Side-chain replacements in a minibinder against YigI

The target was the medium/long-chain acyl-CoA thioesterase YigI.

Target sequence: MDHSKLRTDFEGSNFWNFIGLEIDSLEVGAVKLRLPYNEKFVNVRNTIHGGIYASLLDTTMGMTARSLGSREVATLQLSINFLKSLKEENLYSAANVVKKTNSTALIEAKIYDSNNETAAHATGTFKL

Starting minibinder sequence: SIEGFYKVKPEETYAFYMSLFDNPPQSEPTDDYTVNVNITFDYDEKTGKYDVRVVPKWIKKSN

Backbone model:
């Protein structure tokens, strides 16, 4: 499958570049991203804001859904488990397709730190 | 949709994700609890807007 349009759509977007996302790997049904730390991501306690976790998870899972071939996908539902509070450090994400139907995909994802310890786990349902 | 959010000003997309946790803030696990947040996106074709519902749940860790 040719991923060039998928890469262009996401890497060329204003939001991708605004937060500084990077692709670690991109395969059909399996995407990994990296988010280098930025000072704007933390709250007053210097912990990374839940919205940053959500944006990384939604993006990683959305790209994973897109890698199945649809020209555009939409998020229907996210369930996020916040397991460990991270501070001033880089975030890493991985998402995999759990099950695809004709019109939907169930995707599982996680965020992990530089020690490969899971900080958040999520599932999401996407319209294809 | 996620891709629709990538087509607006990036500050608006950023503010959207931040707003999901504004009141009350629900993304901070503790020694005693983890947090689950369920977010649903219901598109209203008549208005062209999403009805976004955010439901948090605190889950006690094992002793």
């Amino acid at each position: 499958m040719d991923h060039s349009k998928l890469r262009t759509d996401f890497e060329g977007s204003n939001f991708w570049n605004f937060i500084g996302l990077e692709i670690d790997s991109l395969e059909v049904g399996a995407v990994k991203l990296r988010l280098p730390y930025n000072e704007k991501f933390v709250n007053v306690r210097n912990t990374i804001h839940g919205g940053i976790y959500a944006s990384l998870l939604d993006t990683t899972m959305g790209m994973t859904a897109r890698s199945l071939g649809s020209r555009e996908v939409a998020t229907l539902q996210l369930s996020i488990n916040f397991l460990k509070s991270l501070k001033e450090e880089n975030l890493y994400s991985a998402a995999n397709v759990v099950k695809k139907t004709n019109s939907t995909a169930l995707i599982e994802a996680k965020i992990y730190d530089s020690n490969n310890e899971t900080a958040a786990h999520a599932t999401g349902t996407f319209k294809l | 949709s996620i891709e629709g959010f990538y087509k607006v000003k990036p500050e608006e997309t950023y503010a959207f994700y931040m707003s999901l946790f504004d009141n009350p803030p629900q993304s901070e696990p503790t020694d005693d609890y983890t947090v689950n947040v369920n977010i649903t996106f219901d598109y209203d074709e008549k208005t062209g807007k999403y009805d976004v519902r955010v439901v948090p749940k605190w889950i006690k860790k094992s002793n």

Every structure and binding outcome described here was computed rather than measured.

Candidate 1. Binder Thr13, in the first helix, was changed to Ile. In silico, affinity was on par with that of the parent sequence, the best design so far. Both side chains rested against target Phe15, suggesting that greater hydrophobicity added little here. Thr13 was retained.

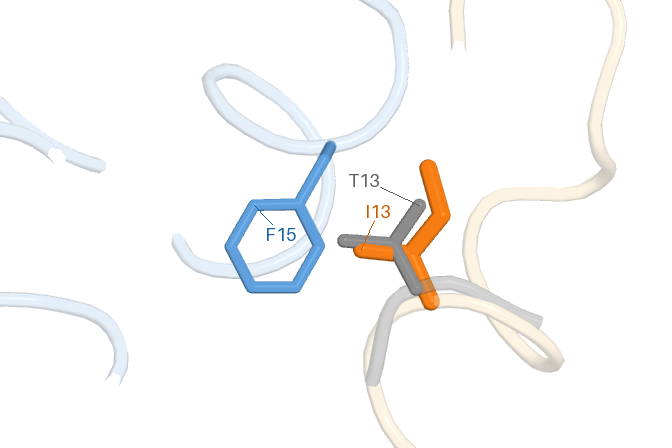
Thr13 to Ile beside target Phe15, with the old side chain gray, the new one orange and the target residue blue. The close-ups each come from a single predicted structure, whose polar contacts are dashed; only those that persist from model to model count as bonds in the text.

Candidate 2. With Glu28 to Phe in a binder loop, predicted binding suffered. Glutamate had formed hydrogen bonds to target Asn43 and Thr47 and a salt bridge to Arg45. The uncharged ring lay against target Phe82 instead, which apparently did not compensate in this sequence, although contacts near the binder's N-terminus were also lost. Glu28 stayed.

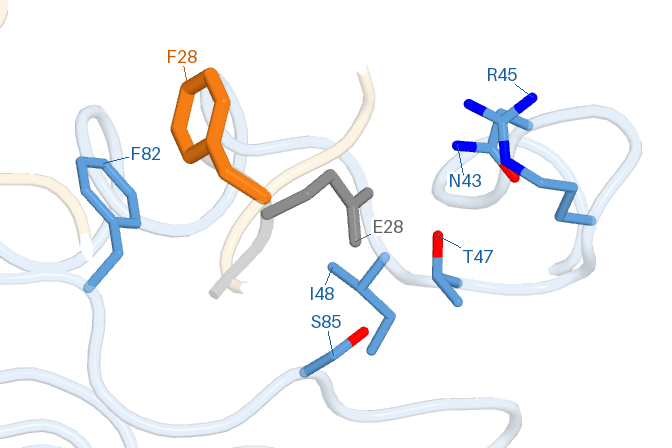
Glu28 to Phe among target Asn43, Arg45, Thr47 and Phe82.

Candidate 3. Following Phe41 to Val in its second strand, the binder was expected to bind about as tightly as the parent sequence. Valine gave up the ring's packing against target Thr75, Leu76 and Leu78 but preserved the main-chain hydrogen bond to Leu76. That bond, and new contacts between the binder's N-terminus and target Thr75, may have cushioned the loss. The replacement was not kept.

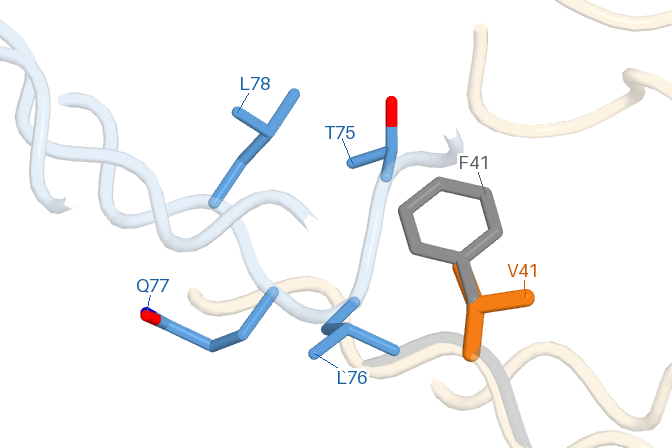
Phe41 to Val alongside target Thr75 through Leu78.

Candidate 4. Asn38 to Trp and Ile39 to Tyr were combined in the binder's second strand, and computed affinity declined sharply. Asn38 had only grazed the target, whereas tryptophan lay against target Gln77 and Ser79. Tyrosine kept the backbone bond to target Leu78 and added packing with Leu78 and Ile80. The extra contact did not explain the decline, and neither replacement could be blamed alone. Both were discarded.

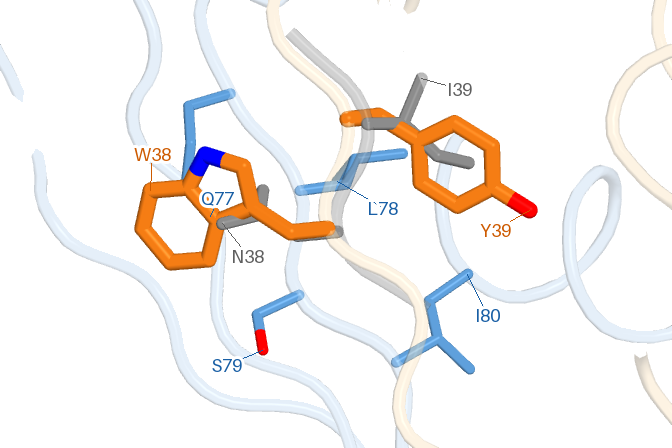
Asn38 to Trp and Ile39 to Tyr opposite target Gln77 through Ile80.

Candidate 5. With Asn36 to Ser in the same binder strand, modelled binding weakened. The asparagine had hydrogen-bonded to target Ser79, Asn81 and the backbone of Ile80, while serine reached only Asn81. The shorter side chain probably could not span the partners available to an amide, and Asn36 remained.

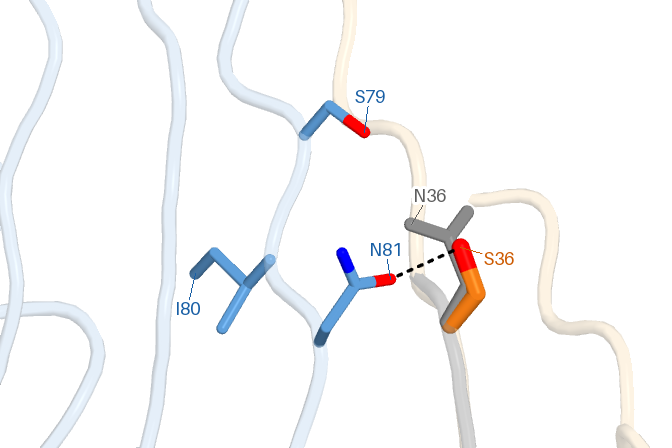
Asn36 to Ser with target Ser79, Ile80 and Asn81.

Candidate 6. After Gln26 to Leu in a loop and Ile59 to Val in the third strand, the binder was predicted to bind more tightly. Neither position touched the target consistently, before or after. Elsewhere, binder Tyr14 gained packing against target Ser55 and a hydrogen bond to Thr59, and binder Asp22 gained a hydrogen bond to target His49. The benefit may thus have been indirect, and it could not be assigned to either replacement. Both were carried forward in the new parent sequence.

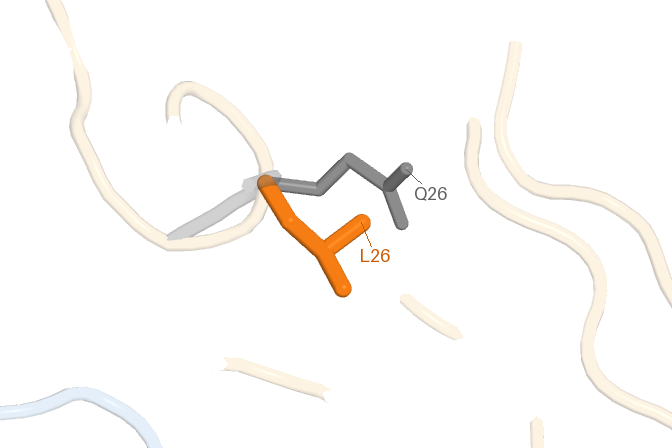
Gln26 to Leu, with no target residue near enough to be drawn.

Candidate 7. Met18 to Asn, in the binder's first helix, left computed affinity about level with the parent sequence. Methionine had nestled against target His49, Gly51 and Ile52, while the shorter, polar asparagine merely brushed His49 and Gly51. This packing appeared dispensable, but its removal brought no gain and Met18 stayed.

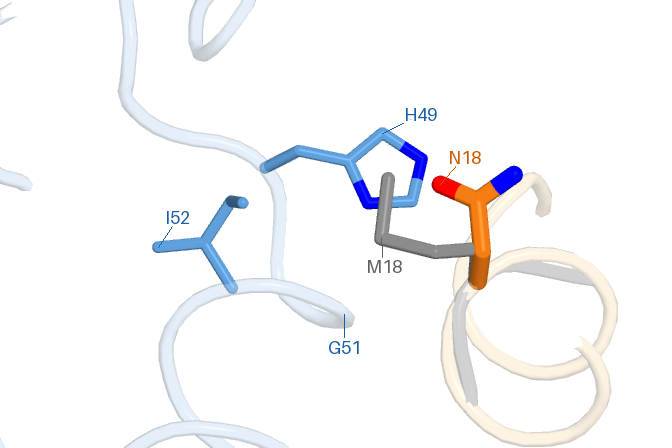
Met18 to Asn near target His49, Gly51 and Ile52.

Candidate 8. With Tyr14 to Leu in the same binder helix, predicted binding suffered greatly. Tyrosine had contacted target Phe15 and Ser55 and hydrogen-bonded to Thr59. Leucine lost all of these and leaned on target Phe18 instead, plausibly because it lacked the reach and flat face of an aromatic ring. Tyr14 was retained.

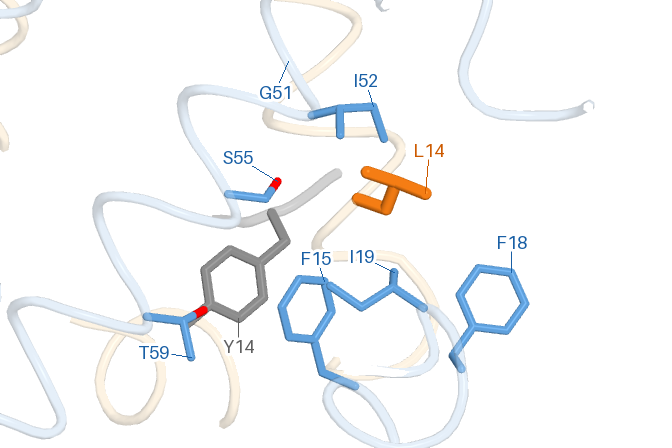
Tyr14 to Leu among target Phe15, Phe18, Ser55 and Thr59.

Candidate 9. Following Ile39 to Asn and Thr40 to Asn in its second strand, the binder was expected to bind far less tightly. Position 39 lost its backbone bond to target Leu78, position 40 lost its packing with target Gln77, and neither found a stable new partner. Binder Tyr14 also parted from target Ser55 and Thr59. Asparagine favors strands less than isoleucine or threonine does, so the pair may have loosened the pairing with the target's strand. Neither was kept.

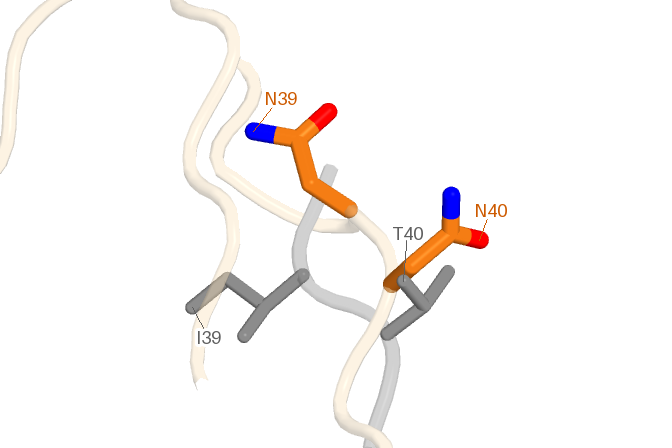
Ile39 to Asn and Thr40 to Asn, with the old binder overlaid on the new pose and no target residue close enough to draw.

Candidate 10. Ile39 to Trp and Thr40 to Arg, at the same binder positions, gave an in silico affinity comparable to that of the parent sequence. Tryptophan maintained the backbone bond to target Leu78 and added packing with Leu78 and Ile80, while arginine, like threonine, lay against target Gln77. Large side chains seemed acceptable here with the strands still paired, but the parent sequence stood.

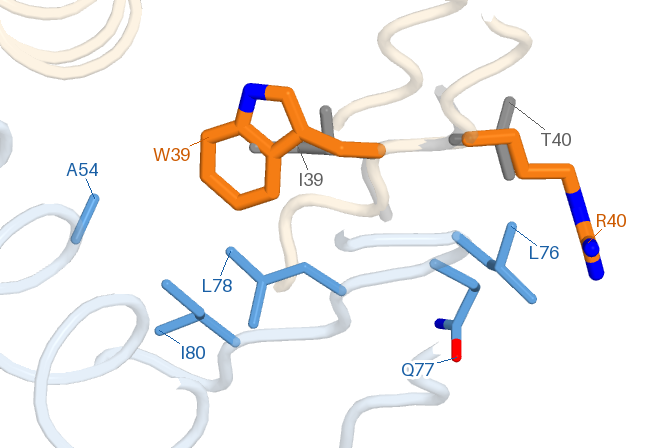
Ile39 to Trp and Thr40 to Arg beside target Gln77, Leu78 and Ile80.

Candidate 11. With Asn38 to Asp in the binder's second strand, modelled binding deteriorated severely. Aspartate made a hydrogen bond to target Ser79, which asparagine had only skimmed. Farther away, binder Pro10 and Glu11 settled against target Phe18, and binder Tyr14 lost its hold on target Ser55 and Thr59. The local contacts did not explain the result, though the added charge may have shifted the overall fit. Asn38 remained.

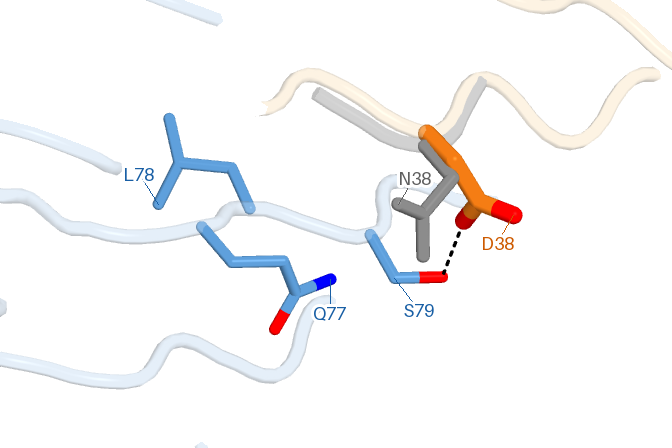
Asn38 to Asp facing target Gln77, Leu78 and Ser79.

Candidate 12. After the loop replacements Glu28 to Phe and Asn63 to Ser, the binder was predicted to bind about as tightly as the parent sequence. Phenylalanine forfeited hydrogen bonds to target Asn43, Thr47 and Ser85 and the salt bridge to Arg45, leaving only a faint contact with Ser85. Binder position 63 had no lasting contact in either form. The contrast with candidate 2 suggested that the value of Glu28 depended on the surrounding sequence. Neither replacement was adopted.

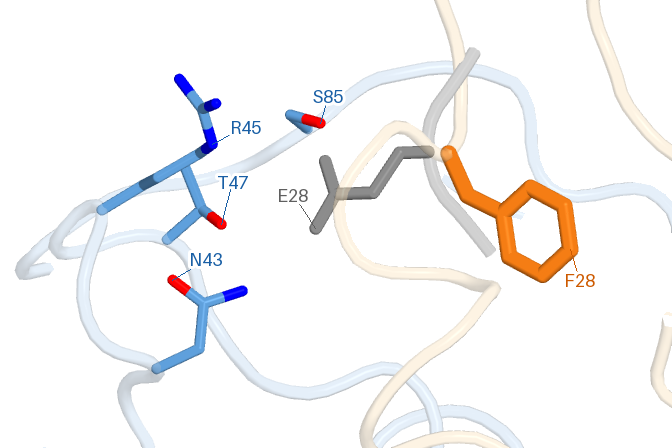
Glu28 to Phe near target Asn43, Arg45, Thr47 and Ser85.

Candidate 13. Ser27 to Asp in a binder loop was combined with Thr40 to Val in the second strand, and computed affinity fell steeply. Aspartate traded serine's contact with target Phe82 for a salt bridge to Arg45, plus packing and a hydrogen bond at Gly50. Valine scarcely reached target Gln77, where threonine had packed. Binder Tyr14 again lost target Ser55 and Thr59. These losses may have outweighed the new bonds, but the replacements' separate effects were unresolved. Both were dropped.

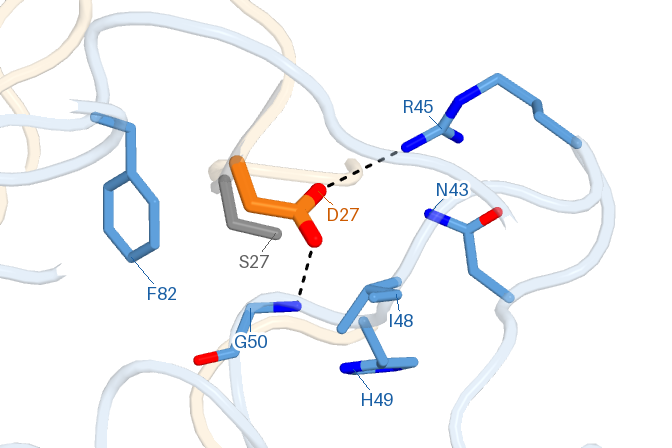
Ser27 to Asp among target Arg45, Gly50 and Phe82.

Candidate 14. With Asp22 to Glu in the binder's first helix, predicted binding was much weaker. The charge was unchanged, yet the hydrogen bond to target His49 disappeared, as did the contacts of binder Tyr14 with target Ser55 and Thr59. The extra methylene probably put the carboxylate out of position, and Asp22 was retained.

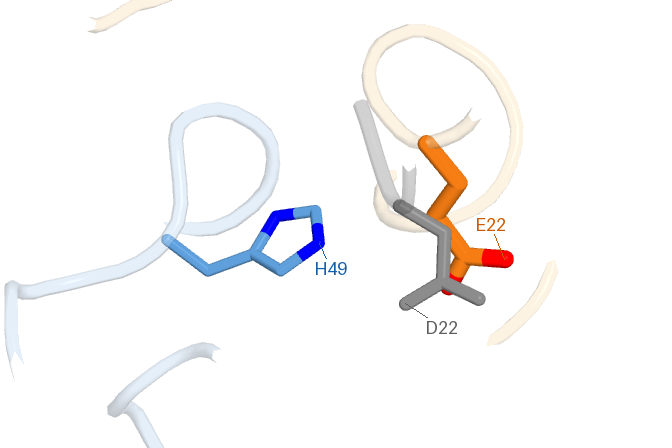
Asp22 to Glu beside target His49.

Candidate 15. Following the loop replacement Glu28 to Val, the binder was expected to hold the target about as tightly as before. Valine lacked glutamate's hydrogen bonds and salt bridge and made only glancing contact with target Arg45 and Ser85. As in candidate 12, that polar network seemed nonessential in this parent sequence, which went forward unchanged.

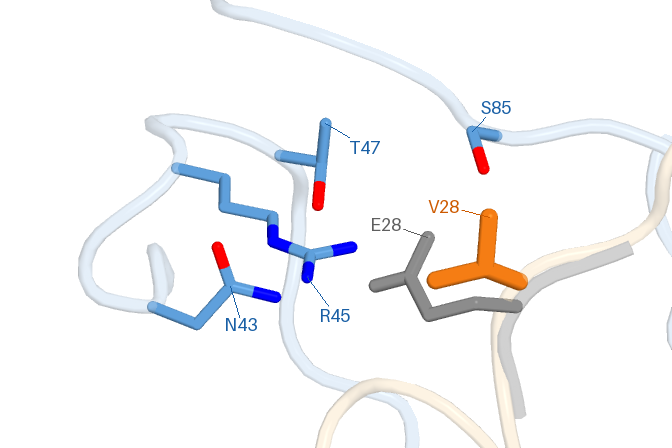
Glu28 to Val with target Asn43, Arg45, Thr47 and Ser85.

Candidate 16. Lys61 to His, in the binder's C-terminal loop, gave a computed affinity on par with the parent sequence. Neither side chain engaged the target steadily, which probably explained the indifference, although binder Thr34 lost contact with target Leu83. Lys61 stayed.

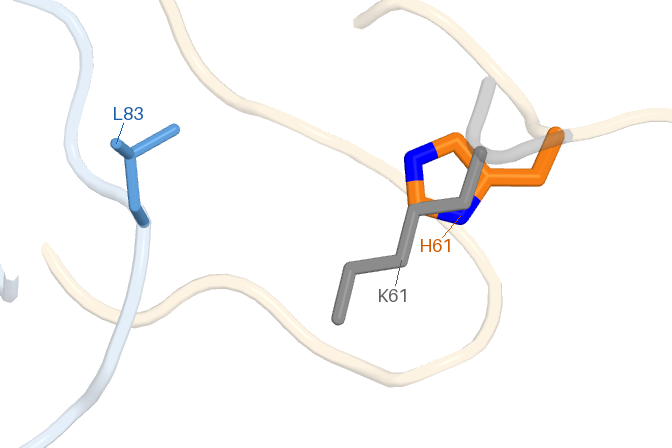
Lys61 to His, shown with target Leu83.

Candidate 17. With Tyr14 to Phe in the binder's first helix, modelled binding was essentially unaffected. Removing the hydroxyl ended the hydrogen bond to target Thr59, but the ring still met target Phe15 and Ser55 and also reached Phe18, Ile19 and Ile52. Taken with the leucine of candidate 8, this suggested that the ring mattered more than the hydroxyl. Tyr14 was kept.

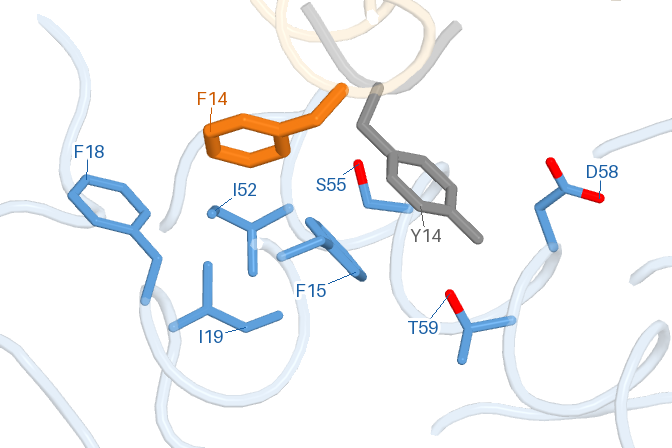
Tyr14 to Phe among target Phe15, Phe18, Ile19, Ile52, Ser55 and Thr59.

Candidate 18. After Pro25 to Ala in a loop, the binder was predicted to bind more tightly than the parent sequence. Neither residue had a persistent target partner, so the contacts did not explain the gain. Releasing proline's backbone constraint may have let the loop settle more favorably. The replacement was adopted.

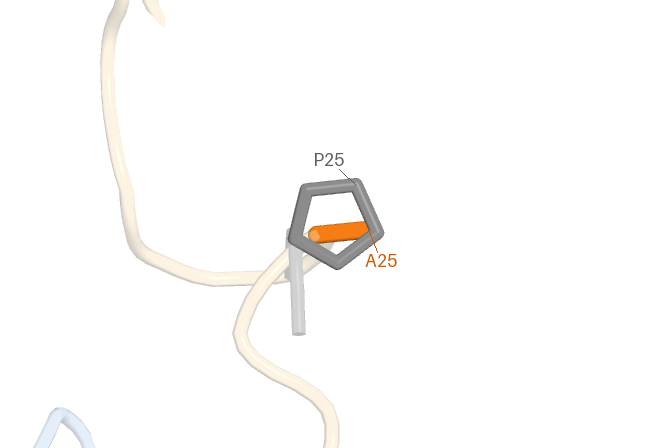
Pro25 to Ala, with no target residue within drawing distance.

Candidate 18 was the best design overall. It carried Pro25 to Ala, Gln26 to Leu and Ile59 to Val, its interface was modelled with confidence, and its predicted binding was far better than that of the starting design.

Final sequence: SIEGFYKVKPEETYAFYMSLFDNPALSEPTDDYTVNVNITFDYDEKTGKYDVRVVPKWVKKSN

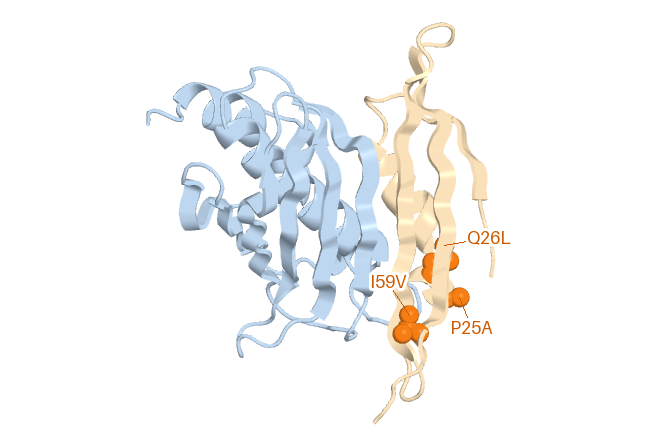
The final complex, with the target pale blue, the binder pale orange and the side chains that differ from the start as orange spheres.

Overall, the predictions favored a binder that paired a strand with the target's strand and laid a helix alongside. Binder Val35, Val37, Ile39 and Phe41 made backbone bonds to target Phe82, Ile80, Leu78 and Leu76, respectively, and the neutral amides of binder Asn36 and Asn38 were preferred to the alternatives tried. The helix fared best with an aromatic ring at position 14, against target Phe15 and Ser55, and a short carboxylate at position 22, facing target His49. Binder Tyr17 bonded to target Asp58, and binder Phe21 and Pro29 covered target Phe82, though these positions were never varied. Binder positions 13, 18 and 41 tolerated the replacements tested, as did position 28 in the later parent sequence.

The predictions disfavored leucine at binder position 14, glutamate at 22, serine at 36 and aspartate at 38, along with the pairs Trp38 with Tyr39, Asn39 with Asn40, and Asp27 with Val40. They favored preserving the existing interface side chains and adjusting positions without steady target contact, where all the computed gains arose.